# A Nanobody Against a Photobacterium DUF3316 Domain

How can a binder recognize a patch where greasy, polar and charged side chains lie side by side? On this DUF3316 domain-containing protein from Photobacterium, a helical surface mixes all three and borders a beta strand. The binder is a 125-residue nanobody, whose three CDR loops must negotiate this varied terrain. Every structure and binding effect described here is computed, not measured.

Target sequence: MNKLLVALTTLLISCSTFAFSWDSKQENINLTAGVSDSREGAYQLGRQFASNIEQSSPKKLKRTLGIYEYGLKTNSIQIDDSQIEVDEFSTAQGDVKYRAVVNVGYSYDIREANNR

Starting nanobody: QVQLVETGGGLVQAGGSLRLSCAASGRTIGGMVMAWFRQAPGTEREFVALIKVLGDTEYADSVKGRFVISRDNDKNMAYLQMNSLKSEDTAIYYCGADLLPVGSNLDSEEEYDYWGQGTQVTVSS

A model of the two together, with the target as the first chain:
Amino acid sequence: MNKLLVALTTLLISCSTFAFSWDSKQENINLTAGVSDSREGAYQLGRQFASNIEQSSPKKLKRTLGIYEYGLKTNSIQIDDSQIEVDEFSTAQGDVKYRAVVNVGYSYDIREANNR
Amino acid sequence: QVQLVETGGGLVQAGGSLRLSCAASGRTIGGMVMAWFRQAPGTEREFVALIKVLGDTEYADSVKGRFVISRDNDKNMAYLQMNSLKSEDTAIYYCGADLLPVGSNLDSEEEYDYWGQGTQVTVSS
Repeated sequence: MNKLLVALTTLLISCSTFAFSWDSKQENINLTAGVSDSREGAYQLGRQFASNIEQSSPKKLKRTLGIYEYGLKTNSIQIDDSQIEVDEFSTAQGDVKYRAVVNVGYSYDIREANNR
Repeated sequence: QVQLVETGGGLVQAGGSLRLSCAASGRTIGGMVMAWFRQAPGTEREFVALIKVLGDTEYADSVKGRFVISRDNDKNMAYLQMNSLKSEDTAIYYCGADLLPVGSNLDSEEEYDYWGQGTQVTVSS
């Protein structure tokens, strides 16, 4: 009588096909932290901005990073890394300025209703 | 981690002026957007003015031309100069600070991370 073993095997397979799963997303974004008259000042602005991101609440991070995914687990948002880049540019008047740009690597989870 | 304290409120006659001060402690405000909001009894907190990191300002239509927001990063202070006061300016005024000012809705109270306790402004006729 192998029908009970087949039924148990079918039940186990069926349970696994109805399980919810979470998908992990990994993204990068460039955020402008500020402008300085010096390259060193721009790096300082970038470091302050990166520190502020590390101390921010998940709700603030959601808005700051622009995450509008359906099924987002807001509390799953985490900062994976950050890099500070400084871009030199000139105004039309000839003033040299330095823009701090922070590249933020982040991750978050979203709910997947069905696995197909 | 940032504390904000408002001062300078009080009773003033219509057409008069007041200057509100917002003293910040715990962290420099140099990287923050600073804003003033107000709340009259029975209403939601409404936007008044903001000043961005590099000094650009925005005002609610109801106060434009009468109020001037400013900042002094060296003193860790923000200010609201209120001129030509009207009875409808009567409210509790709150100072707010936005730690990560990259957003598009800077006139929304949800954007601000820290708030003071508020200072009462009462404009009498």

Residues are numbered sequentially along each chain, not by an antibody scheme. Each design mutates the incumbent, the best binder so far.

## CDR3 against the helices

Val102Gly removes a CDR3 side chain that packs against the target's Phe49 and Thr64. According to the prediction, it makes the binder worse at holding the target. No reliable pose emerges, so lost nonpolar contact, or the extra flexibility of glycine, is only a possible cause in this setting.

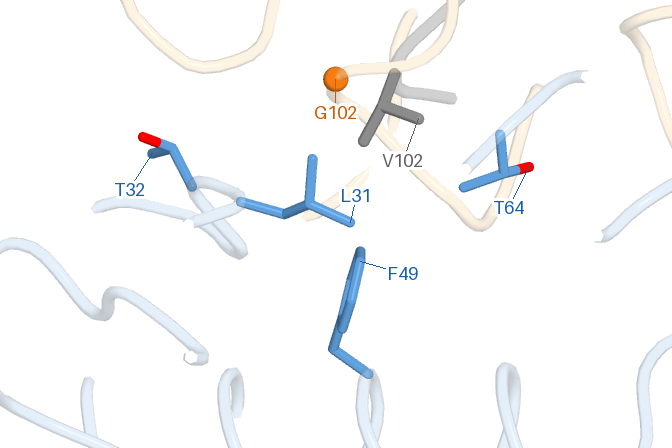
Val102Gly beside the target's Leu31, Thr32, Phe49 and Thr64, with the old side chain gray, the new one orange and target residues blue. The close-ups each come from a single predicted structure, whose polar contacts are dashed; a bond that most other predictions lack is treated as absent in the text.

Glu111Asp shortens an acid that holds the target's Lys60 through a salt bridge and a backbone hydrogen bond. In terms of predicted binding, it is a step backward from the incumbent. The model cannot place the binder with confidence. Aspartate keeps the charge but has one methylene less, and may not reach its partner.

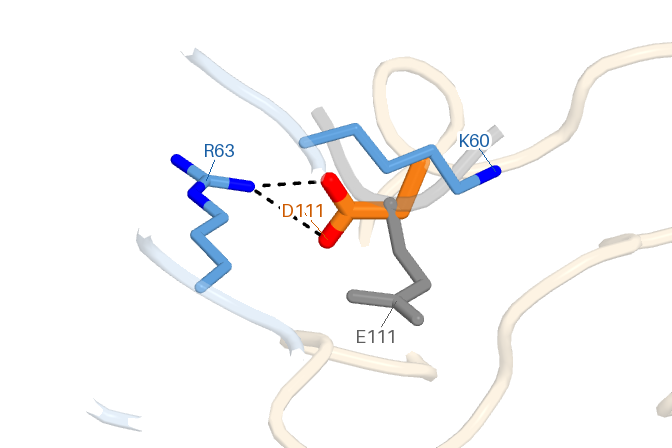
Glu111Asp with the target's Lys60 and Arg63.

## CDR1 and the helical amides

Arg27Gln replaces a CDR1 residue that hydrogen bonds to the target's Asn52 and Gln55. Modeling suggests that the binder gains a great deal of affinity, and this design becomes the incumbent. The pose shifts, and Gln27 hydrogen bonds to Gln48 and Asn52 while packing on Gln48. The binder's Thr28 adds a backbone hydrogen bond to Gln48, its Pro101 meets Phe49, and its Val102 trades Thr64 for Leu31. A neutral amide can both donate and accept hydrogen bonds, which probably suits these amide partners, though the new pose may contribute as much.

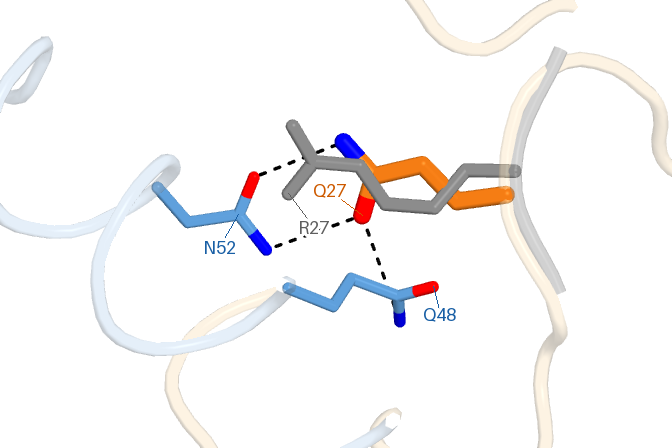
Arg27Gln with the target's Gln48 and Asn52, the old binder laid onto the new pose.

Gly30Ile adds a branched side chain where the binder only grazes the target's Leu45. The complex is predicted to form far less readily. Ile30 does pack on Leu45, and the binder's Val102 contacts Thr64 and its Glu111 forms a salt bridge with Lys60. However, the hydrogen bond from Thr28 to the target's Gln48 disappears. The loop may need glycine's small size or backbone freedom.

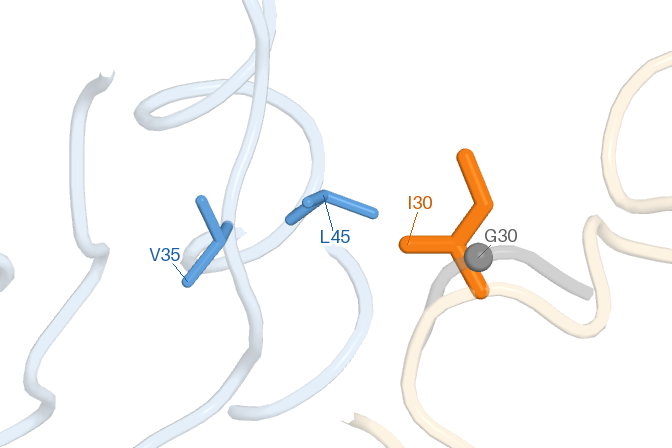
Gly30Ile with the target's Val35 and Leu45.

## CDR3 around Lys60 and Asn52

Asp113Glu lengthens another acid that forms a salt bridge with the target's Lys60. The prediction makes this binder much worse at holding the target, and offers no dependable pose. Since the charge is unchanged, the placement of the carboxylate probably matters.

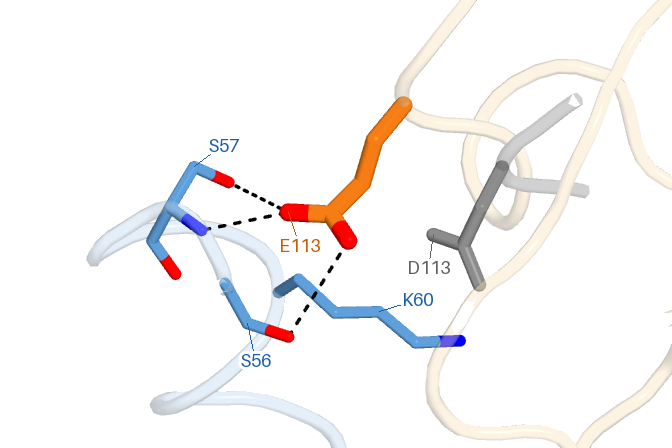
Asp113Glu with the target's Ser56, Ser57 and Lys60.

Leu99Gln puts an amide in place of a leucine resting on the target's Asn52. For predicted binding, it is neither a gain nor a loss, and the incumbent stays. Gln99 keeps the packing and adds a backbone hydrogen bond to Asn52, while the binder's Pro101 picks up the target's Ala33. This contact apparently does not require a hydrophobic side chain.

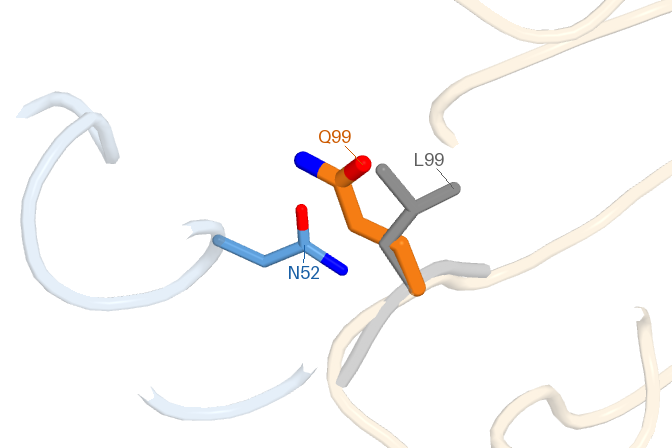
Leu99Gln with the target's Asn52.

Leu100Ala and Val102Gly trim CDR3 together. Leu100 packs against the target's Phe49, Asn52, Ile53, Lys60 and Thr64, and Val102 against Leu31. Modeling suggests that the binder gains affinity, and both mutations pass into the new incumbent. Ala100 gives up the broad packing and makes a backbone hydrogen bond to Thr64, while Gly102 only brushes Leu31 and Thr64. The binder's Leu54 now packs on Thr32, and its Glu111 gains a salt bridge to Lys60.

A slimmer loop may seat its backbone better, but neither mutation can take the credit alone. Val102Gly was unfavorable in the starting nanobody, so its effect may depend on position 100 or on the shifted pose.

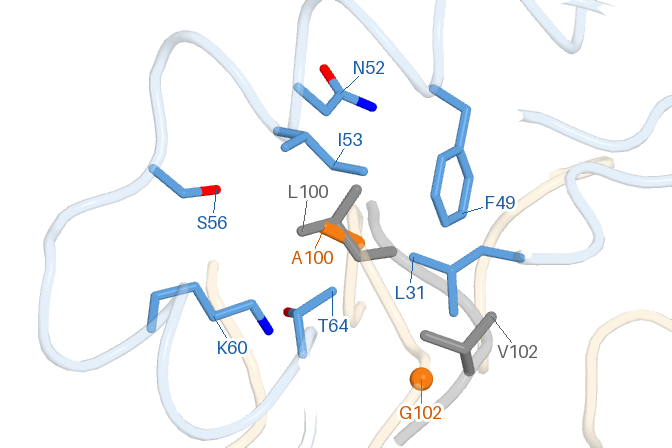
Leu100Ala and Val102Gly with the target's Leu31, Phe49, Asn52, Ile53, Ser56, Lys60 and Thr64.

## The CDR1 and CDR2 flanks

Gln27Arg restores the original CDR1 residue, while Leu54Asp places an acid in CDR2. Gln27 engages the target's Gln48 and Asn52, and Leu54 packs on Thr32. With both mutations, the complex is expected to form far less readily. Arg27 keeps only a hydrogen bond to Asn52, and Asp54 scarcely reaches Val35, although the binder's Val53 now packs on Thr32. Both positions lose contacts, so the cost cannot be assigned to either one.

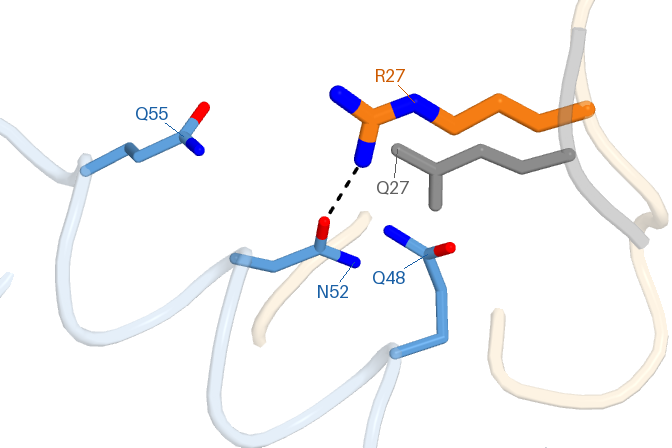
Gln27Arg with the target's Gln48, Asn52 and Gln55.

## CDR3 across the helical face

Ala100Glu and Pro101Met alter the binder's backbone link to Thr64 and its packing partner for Phe49. According to the prediction, the pair makes the binder much worse at holding the target. No credible pose is found. Burying a carboxylate near Phe49 and Ile53 could be costly, as could losing proline's rigidity.

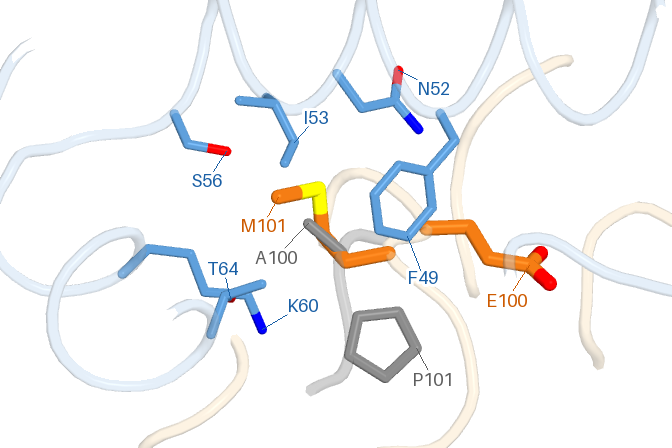
Ala100Glu and Pro101Met with the target's Phe49, Asn52, Ile53, Ser56, Lys60 and Thr64.

Ala100Val enlarges that same link to Thr64, and Ser104Arg replaces a serine that lightly touches the target's Tyr68. In predicted binding, the pair is a step back from the incumbent. Val100 keeps the hydrogen bond and recovers the packing partners that leucine had. Arg104 packs on Arg63 and Thr64 but brings its positive charge close to Lys60.

The binder's Glu111 now packs on Arg63 but loses its salt bridge to Lys60, its Leu99 loses a backbone hydrogen bond to Asn52, and its Asp74 approaches the target's Asp37. Repulsion between like charges is a plausible cause, though valine's bulk may also contribute.

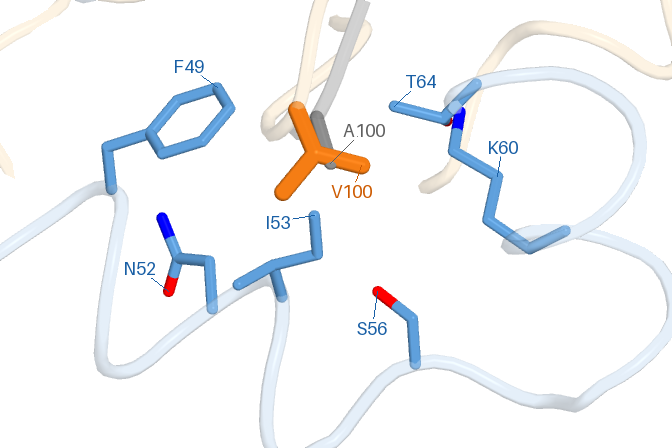
Ala100Val with the target's Phe49, Asn52, Ile53, Ser56, Lys60 and Thr64.

Leu99Gln returns, now in the trimmed loop, where Leu99 both packs on the target's Asn52 and makes a backbone hydrogen bond to it. Modeling indicates a gain in affinity, and this design becomes the incumbent. Gln99 makes the same contacts, while the binder's Gln27 and Thr28 lose their hydrogen bonds to Gln48. The contacts therefore do not explain the gain, but a mutation that is neutral in one background can evidently be favored in another.

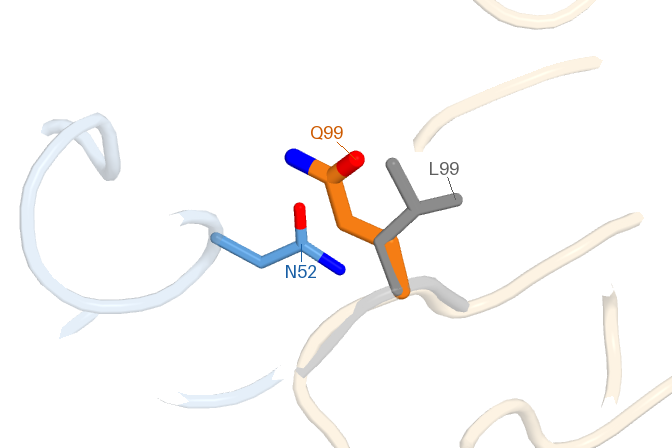
Leu99Gln in the trimmed loop, with the target's Asn52.

Asp98Glu extends a further CDR3 acid paired with the target's Lys60. The complex is predicted to form much less readily, and its pose is uncertain. As at position 113, the extra methylene may misplace the charge or crowd the loop.

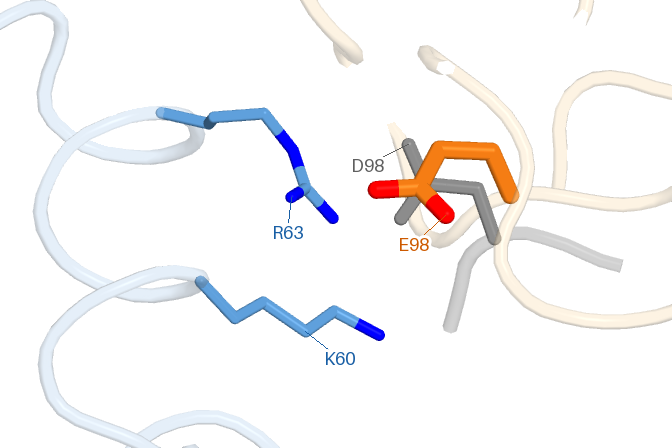
Asp98Glu with the target's Lys60 and Arg63.

## CDR2 and the strand

Val53Lys and Leu54Gly change two adjacent CDR2 residues. Val53 skims the target's Thr32, Ala33 and Gly34, and Leu54 packs on Thr32. The prediction leaves the binder far worse at holding the target, with no trustworthy pose. A long charged side chain against this uncharged stretch, the loss of leucine's packing, or both could be responsible.

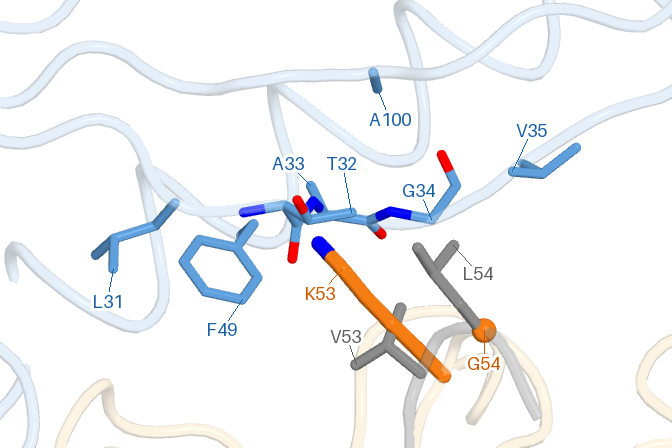
Val53Lys and Leu54Gly laid onto the earlier pose, with the target's Leu31 to Val35, Phe49 and Ala100.

Leu54Phe substitutes an aromatic ring for the leucine on the target's Thr32. For predicted binding, it is a large step backward. Phe54 packs on the target's Thr32, Val35 and Arg99, and the binder's Val53 gains Gly34. These added contacts do not explain the loss, though a rigid ring may fit the strand less comfortably than leucine.

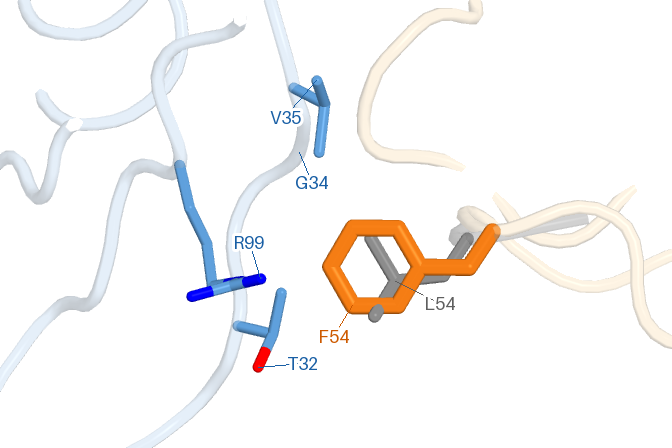
Leu54Phe with the target's Thr32, Gly34, Val35 and Arg99.

Val53Tyr places a ring where valine only skims the target's strand. Modeling suggests that the binder loses a great deal of affinity. Tyr53 packs on Thr32 and Gly34, and the binder's Gln27 and Thr28 regain their hydrogen bonds to Gln48. However, its Leu54 moves from Thr32 to Val35, and its Pro101 loses Phe49. Extra bulk here may pry CDR3 from its hydrophobic contact.

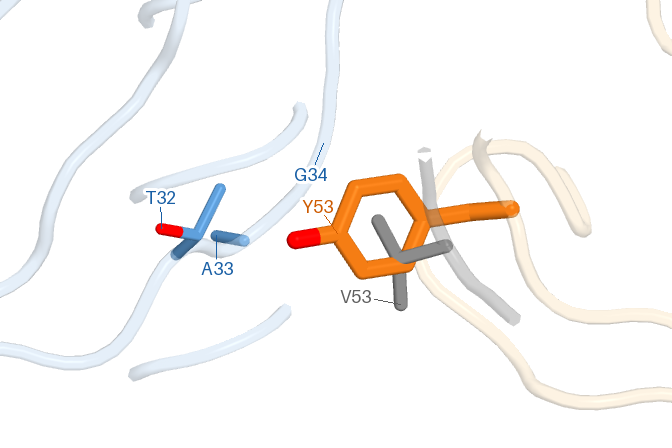
Val53Tyr with the target's Thr32, Ala33 and Gly34.

## What the site asks of a binder

The best design carries Arg27Gln, Leu99Gln, Leu100Ala and Val102Gly. It is predicted to bind far better than the starting nanobody, with a confidently modeled interface.

Final nanobody: QVQLVETGGGLVQAGGSLRLSCAASGQTIGGMVMAWFRQAPGTEREFVALIKVLGDTEYADSVKGRFVISRDNDKNMAYLQMNSLKSEDTAIYYCGADQAPGGSNLDSEEEYDYWGQGTQVTVSS

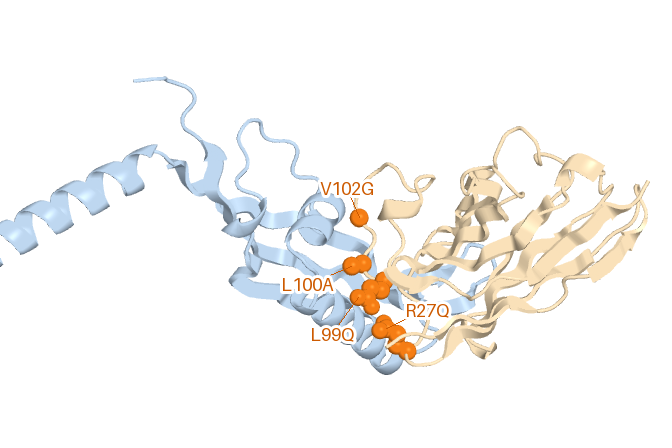
The final complex, with the target pale blue, the binder pale orange and side chains that differ from the start as orange spheres.

The predictions favor acids of particular lengths around the target's Lys60: aspartate at binder positions 98 and 113, and glutamate at 111, which also pairs with Arg63. The binder's Glu110 adds a backbone hydrogen bond to Arg63. Along the polar part of the helix, they favor neutral amides, with the binder's Gln27 and Gln99 on Asn52 and its framework Gln1 bonded to Gln55.

Over the hydrophobic patch, the favored CDR3 is compact, with Ala100 and Gly102 together flanking Pro101. Ala100 makes a backbone hydrogen bond to the target's Thr64, and Pro101 rests on Phe49. Elsewhere the models prefer to keep the binder's Gly30 and the modest aliphatic pair Val53 and Leu54.

They disfavor aromatic bulk against the strand, swaps between aspartate and glutamate at the Lys60 salt bridges, and probably added positive charge near Lys60. On this site, more contact does not by itself mean better predicted binding.